The target is UPF0102 protein J6V19_01925 from Rikenellaceae.

Target sequence: MFDVTSIDVGSRGEDIAMEWLREQGYYIVERNWRIGHYEIDIIAQHFDTLHFVEVKTRKLGGWQSPYDSIDSRKIAALRRGALAYRNIHHTPFEIQFDLIAIVIDDHGNYTLEYTERII

Starting binder sequence: MTEEEEEERYLKEKLPEVLGIFFSAQKFFAKAIKEGKIDEEEARELIAQLEYAEEEVERLIEEGKYDVPFLKFLLKIVSGILEEAKEVLRRLSR

Backbone model:
């Protein structure tokens, strides 16, 4: 019997985050954007701002906190990734870094918390 | 028209026009998605504006006089939202 609870929680979380952002009026410019060592989960446009969004997804009842802090190395990588993106595309837009935290239960229900300006 | 006047028109007229169309469409279609309903006449007008914006950006890229990396980014987002707008209109039209 296959274990029906074996779900790719991270991929599911990113799909949830993208649809939620679209419903809030954001245009998704990039998903899983990579250049060199920089990885950005979601880049979204809203008016004159490019939002560089980190998505954290956890299973309900897991030992780890769904709101684990983003360490300084991840913050530095996000900043450098955003600067690289701007340098490649020459965008004049404001840059903002956000977090979407998602907790998914065994039944597929979820909660989502969006935190703007984590840097 | 001098090169200076042409650059001024690009910076102060064409780019703001394209961005304004993009922002207006973004707001309108996001609201339509959230509410599950759409004003079809306004949607068709915004789609026509997006098509005009797409053509303008393509022309500016072909001219090669301006910031091509940025114009390509503009084309990406204008073309992307144009395709999304058509899908939203199809889905919500009855």
């Amino acid at each position: 019997m296959f274990d029906v609870t074996s779900i790719d929680v991270g991929s599911r979380g990113e799909d949830i985050a993208m649809e939620w952002l679209r419903e809030q009026g954001y245009y998704i410019v990039e998903r899983n954007w990579r250049i060199g060592h920089y990885e950005i989960d979601i880049i979204a446009q809203h008016f004159d701002t490019l939002h560089f969004v980190e998505v954290k997804t956890r299973k309900l009842g897991g030992w780890q906190s769904p709101y684990d802090s983003i360490d300084s190395r991840k913050i530095a990588a996000l900043r450098r990734g955003a600067l690289a993106y701007r340098n490649i595309h020459h965008t004049p837009f404001e840059i903002q870094f956000d977090l979407i935290a998602i907790v998914i239960d065994d039944h597929g229900n979820y909660t989502l918390e969006y935190t703007e300006r984590i840097i | 028209m001098t090169e200076e006047e042409e650059e001024e028109r690009y910076l102060k007229e064409k780019l703001p026009e394209v961005l304004g169309i993009f922002f207006s469409a973004q707001k309108f279609f996001a609201k339509a998605i959230k509410e599950g309903k759409i004003d079809e006449e306004e949607a068709r007008e915004l789609i026509a504006q997006l098509e005009y914006a797409e053509e303008e950006v393509e022309r500016l890229i072909e001219e090669g006089k301006y910031d091509v990396p940025f114009l390509k980014f503009l084309l990406k987002i204008v073309s992307g939202i144009l395709e999304e707008a058509k899908e939203v209109l199809r889905r919500l039209s009855r």

Every structure and outcome described here was computed, and none was measured in an experiment.

Trial 1 changed the binder's F to E at position 22 and F to M at position 73. F22, in helix 1, touched target Y27 and Q45, while F73, in helix 3, lay among target V29, L50, Y85, H89, T91 and F93. Predicted binding was greatly reduced, and both changes were dropped. The variant could not be placed reliably on the target. Burying a charge or removing a well-surrounded ring could each have been responsible.

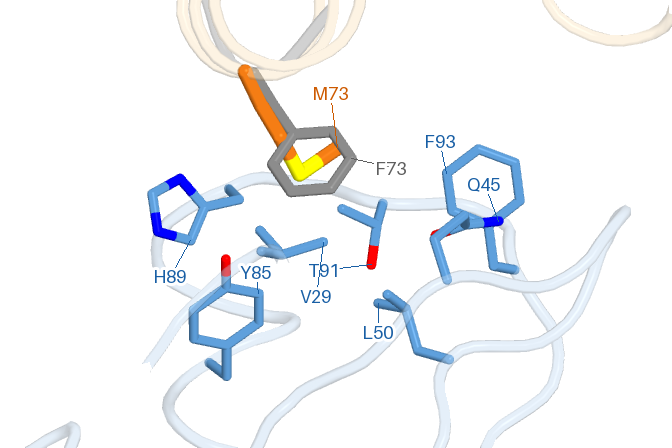
F to M at position 73, overlaid on the earlier pose near target V29, L50, Y85 and F93, with the old side chain gray, the new one orange and target residues blue. Throughout, dashed lines are the polar contacts of just the one model drawn; the text follows the consensus of the predictions, so the two can differ.

Trial 2 changed I to V at position 81, where helix 3 rested against target Y27. Predicted affinity rose, making this the best design so far. Valine still touched Y27, although binder Q26 lost a hydrogen bond to the target Q45 backbone and binder I77 lost contact with target V29. The smaller side chain may have fitted the ring better, but the contacts did not explain the gain.

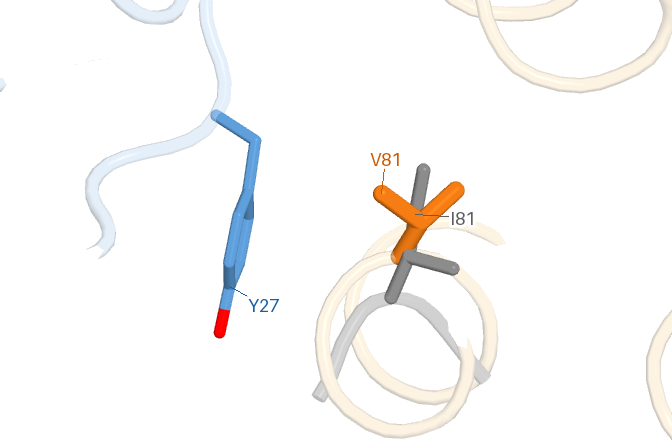
I to V at position 81, beside target Y27.

Trial 3 combined E to Q at position 8, E to S at position 63 and K to R at position 76. Only K76 had engaged the target, touching V29 and forming a salt bridge with E30. The variant scored below the best design so far and was set aside. Arginine kept the bridge and hydrogen-bonded to the V29 backbone, while binder F70 lost its backbone hydrogen bond with target H89. No single change could be blamed.

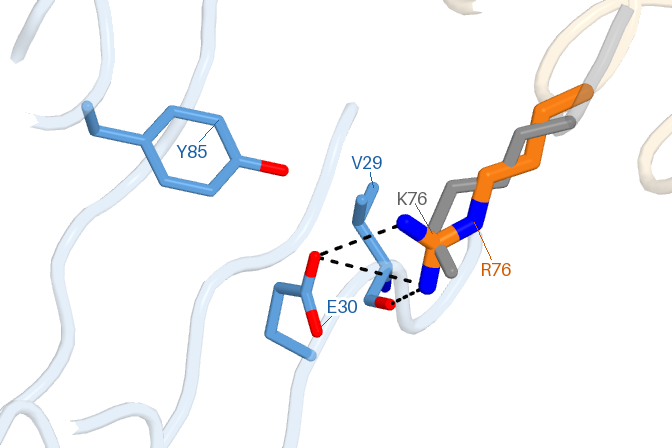
K to R at position 76, with target V29, E30 and Y85.

Trial 4 made K to R at position 34, L to K at position 46 and P to V at position 69. The first two lay off the interface, and P69, in helix 3, touched target H90. Predicted binding was improved, and all three were carried forward. V69 reached both H89 and H90, and neighboring contacts shifted, with binder F70 gaining target T91 but losing its backbone bond to H89. Valine's wider contact may have helped, though it was not tested alone.

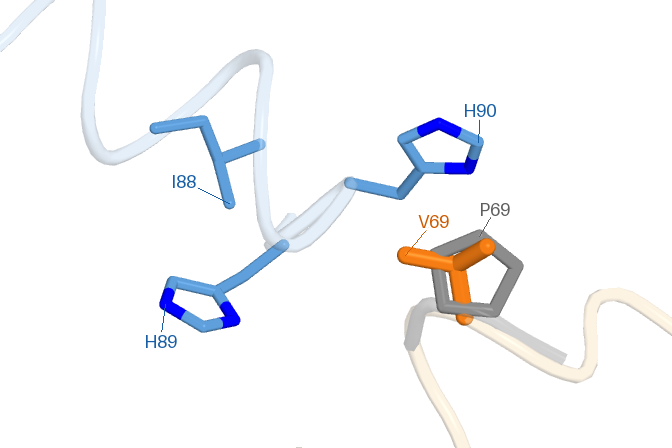
P to V at position 69, with target I88, H89 and H90.

Trial 5 changed K to H at position 76, the salt-bridge partner of target E30. This was predicted to be strongly deleterious and was not kept. No dependable binding geometry emerged. Histidine is shorter than lysine and mostly uncharged at neutral pH, so it probably could not sustain the bridge.

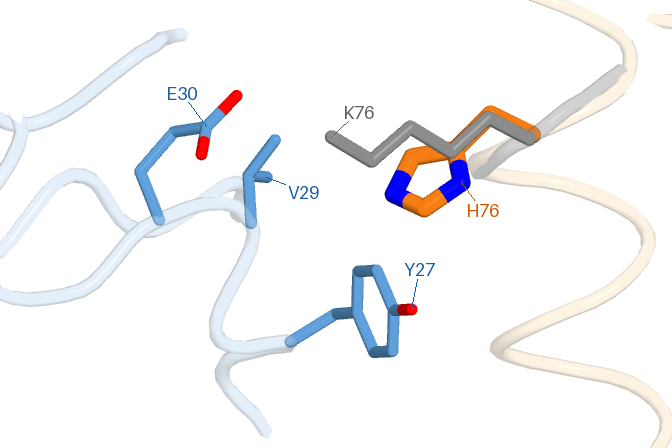
K to H at position 76, overlaid on the earlier pose near target Y27, V29 and E30.

Trial 6 introduced A to F at position 30, V to I at position 69 and I to Y at position 77. A30 grazed target G25, V69 met H89 and H90, and I77 lay against Y27, V29 and Q45. Predicted affinity fell sharply, and the set was discarded. The modelled complex was too uncertain to read. All three replacements were larger, so crowding was a plausible cause.

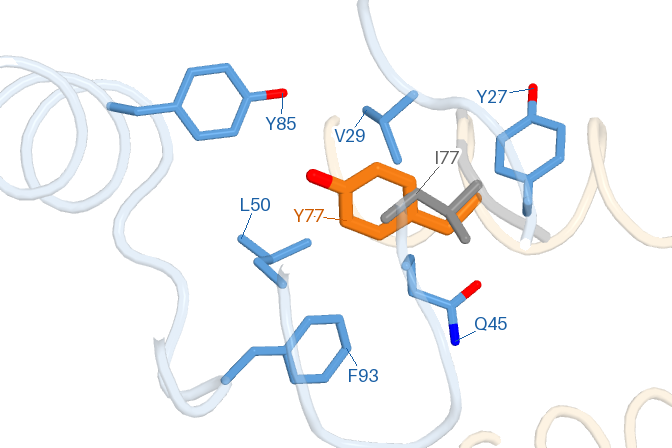
I to Y at position 77, overlaid on the earlier pose near target Y27, V29, Q45 and F93.

Trial 7 changed Q to I at position 26, D to E at position 67 and V to M at position 69. Q26 hydrogen-bonded to target Q45 and the F47 backbone, the loop residue D67 hydrogen-bonded to H90, and V69 touched H89 and H90. The variant was expected to be a much weaker binder and was abandoned. Its position on the target was unresolved. Isoleucine cannot make glutamine's side-chain hydrogen bonds, and the longer residues may have fitted poorly around H90.

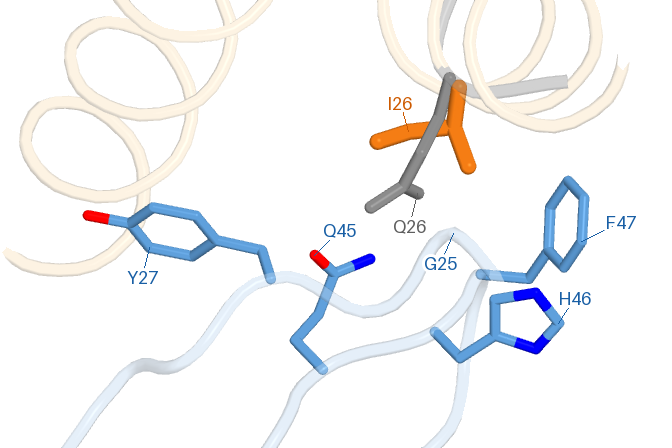
Q to I at position 26, overlaid on the earlier pose near target G25, Q45 and F47.

Trial 8 paired F to W at position 22 with F to P at position 70. F22 touched target Q45, and F70 lay along the target loop at H90, T91 and P92. The pair scored far below the best design so far and was rejected. W22 met F93 instead, P70 retained only H90, and binder D67 no longer rested against H90. Proline, lacking a backbone NH, may have disturbed helix 3, though tryptophan's bulk could also have mattered.

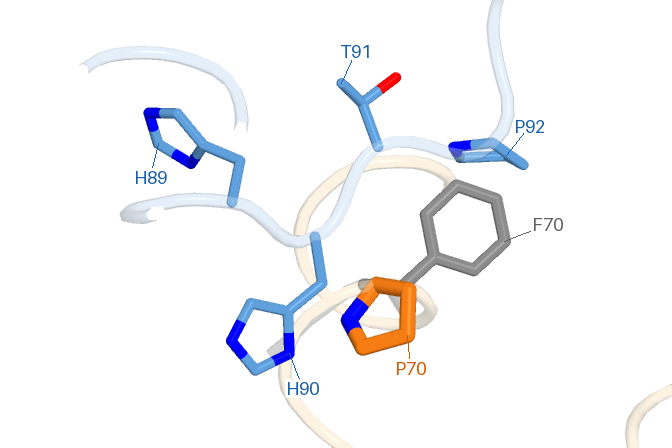
F to P at position 70, beside target H89, H90, T91 and P92.

Trial 9 made F to L at position 23, which touched target F47 and D48, and V to S at position 81, which touched Y27. Predicted binding dropped steeply, so neither was retained. No trustworthy complex was obtained. Serine offers little nonpolar surface to a tyrosine ring, but its effect could not be separated from leucine's.

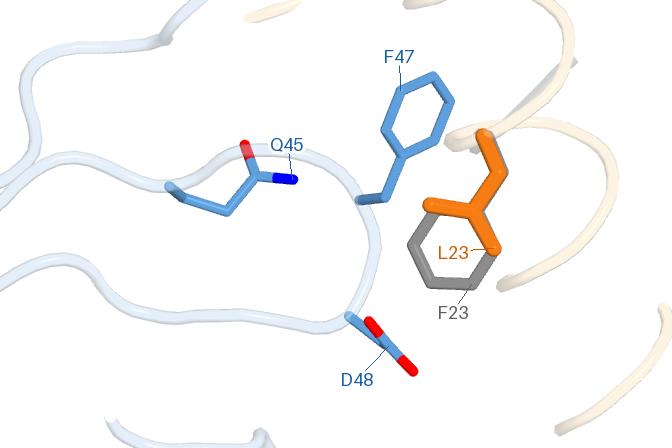
F to L at position 23, overlaid on the earlier pose near target Q45, F47 and D48.

Trial 10 changed only D to N at position 67, which hydrogen-bonded to and rested against target H90. Predicted affinity fell a long way, and aspartate stayed. N67 made no lasting target contact, and binder F70 lost T91. Since the two side chains are nearly the same size, the charged carboxylate was probably what held the histidine.

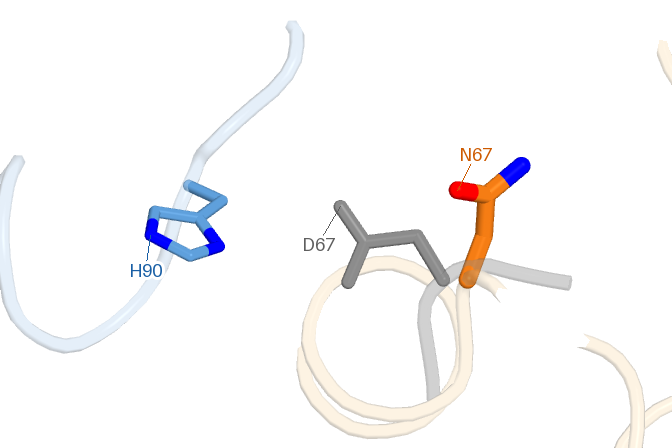
D to N at position 67, near target H90.

Trial 11 changed F to I at position 70, which contacted target H90, T91 and P92. Predicted binding was much reduced, and the change was dropped. I70 kept H90 and P92 but not T91, and binder D67 ceased to lie against H90. A branched nonpolar side chain may have sat awkwardly against this loop.

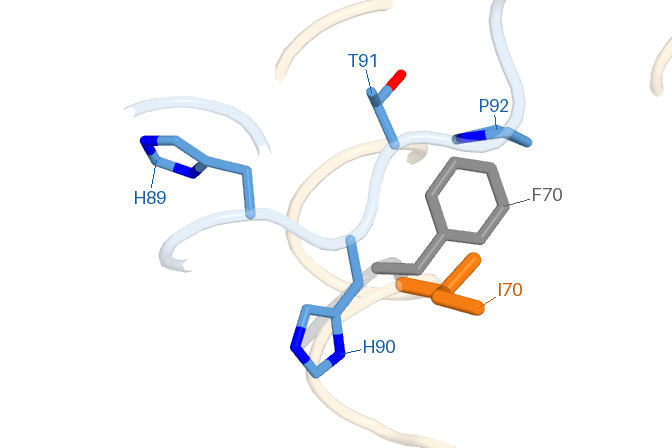
I in place of F at position 70, with target H89, H90, T91 and P92.

Trial 12 changed E to K at position 84, where helix 3 formed a salt bridge with target R22 and touched Y27. The change was predicted to be highly deleterious and was discarded. The binder's placement became uncertain. Reversing the charge likely replaced attraction to R22 with repulsion.

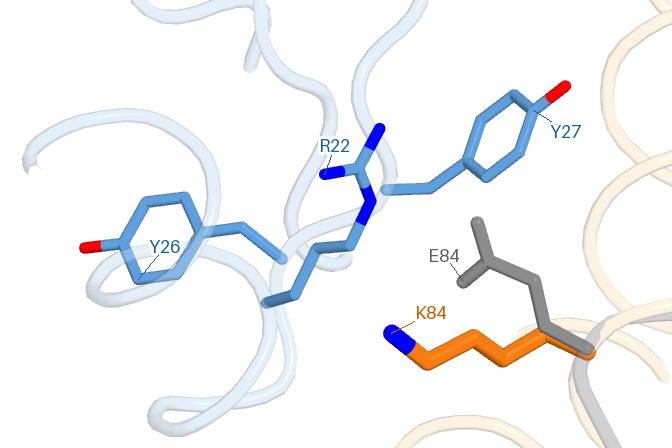
E to K at position 84, overlaid on the earlier pose near target R22, Y26 and Y27.

Trial 13 combined K to V at position 27, which touched target F47, with E to M at position 84, the partner of R22. A far weaker binder was predicted, and neither change was kept. V27 still met F47, but M84 only brushed G25 and Y26. Together with trial 12, this suggested that losing the salt bridge was costly even without repulsion.

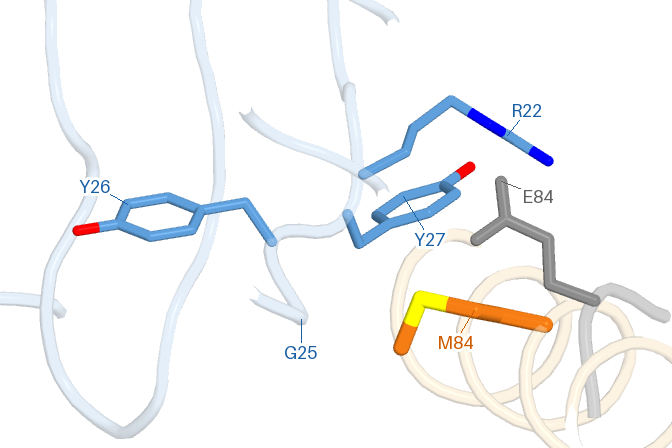
E to M at position 84, with target R22, G25, Y26 and Y27.

Trial 14 made F to T at position 23, F to V at position 70 and V to M at position 81. The old residues touched target F47 and D48, the H90 to P92 loop, and Y27, respectively. The variant scored far below the best design so far and was set aside. T23 and M81 only skimmed F47 and Y27, V70 kept just H90, and binder F73 lost target L50. Contact thinned at all the changed sites, which probably outweighed gains elsewhere.

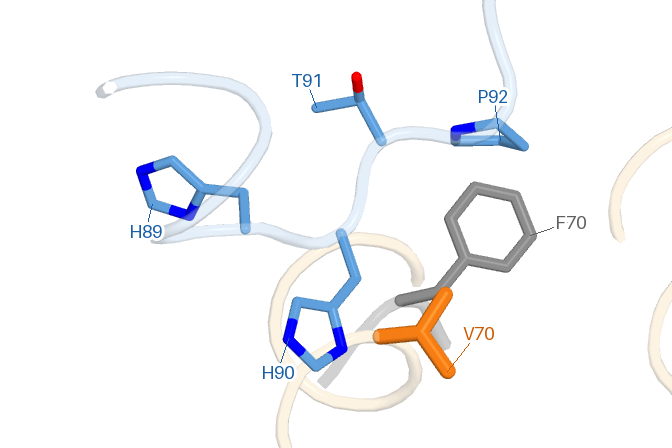
F to V at position 70, alongside target H89, H90, T91 and P92.

Trial 15 changed F to Q at position 23 and F to S at position 70, whose rings touched target F47 and D48 and the H90 to P92 loop, respectively. Predicted affinity rose, and the pair entered the best design so far. Q23 still met F47, while S70 touched H90 and hydrogen-bonded to its backbone. Binder L15 gained target P92, and L19 gained D48 and F93, although F22 lost Q45. Serine's hydroxyl offered a bond that proline, isoleucine and valine side chains could not, and helix 1 may have settled closer, but neither change was isolated.

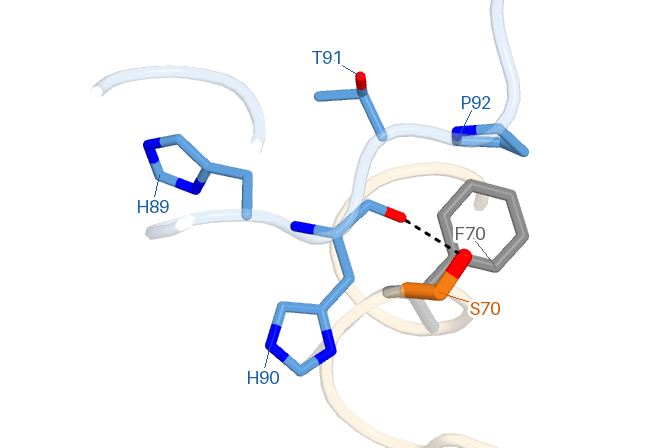
F to S at position 70, next to target H89, H90, T91 and P92.

Trial 16 changed L to R at position 74 and I to T at position 77. Both touched target F93, and I77 also met Y27, V29 and Q45. Predicted binding was greatly reduced, and both were rejected. R74 contacted P92 instead, T77 kept only F93, and binder L15, L19 and F22 lost contacts with P92 or F93. Charged and polar groups probably disrupted this largely hydrophobic cluster.

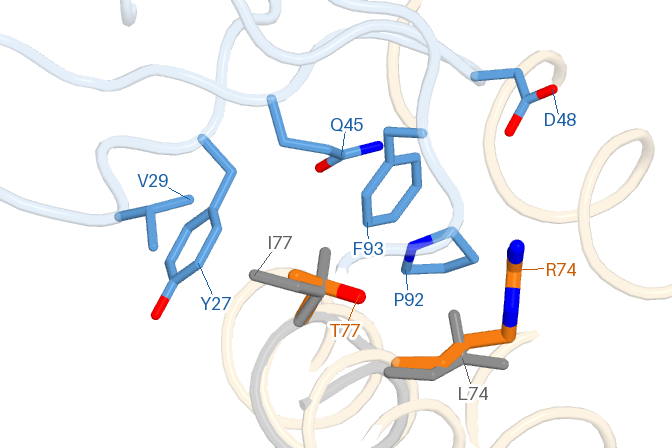
L to R at position 74 and I to T at position 77, with target Y27, V29, Q45, P92 and F93.

The best design overall came from trial 15 and was predicted to bind far better than the start, with a confidently modelled interface. It carried Q23, R34, K46, V69, S70 and V81.

Final binder sequence: MTEEEEEERYLKEKLPEVLGIFQSAQKFFAKAIREGKIDEEEAREKIAQLEYAEEEVERLIEEGKYDVVSLKFLLKIVSGVLEEAKEVLRRLSR

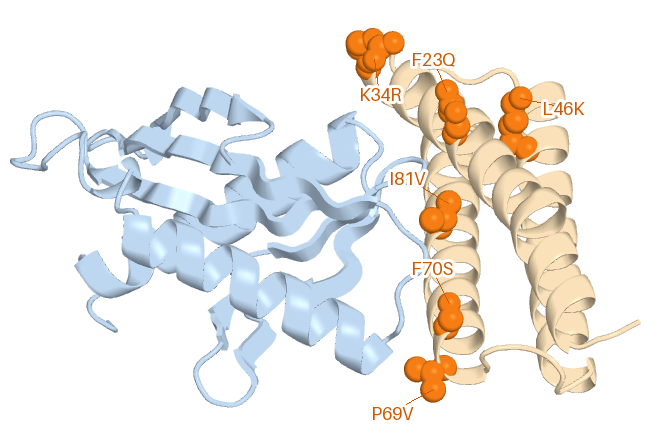
The final complex, with the target pale blue, the binder pale orange and side chains that differ from the start as orange spheres.

The predictions favored a nonpolar center, with binder F73 among target V29, L50, Y85 and F93, and L19, F22, L74 and I77 also gathered around F93. Target Y27 was best matched by a compact valine at binder position 81. Around this center, the predictions favored a positive K76 for target E30, a negative E84 for R22, and hydrogen bonds from Q26 to Q45 and the nearby backbone. Target H90 was best served by binder D67, V69 and a small, polar S70, the last adopted together with Q23 against target F47.

The predictions disfavored neutralizing positions 67, 76 or 84, reversing the charge at 84, and placing isoleucine at 70. Proline or valine at 70, extra bulk at 30, 69 and 77, and polar residues in the center also appeared unfavorable, though these were tested only in combinations.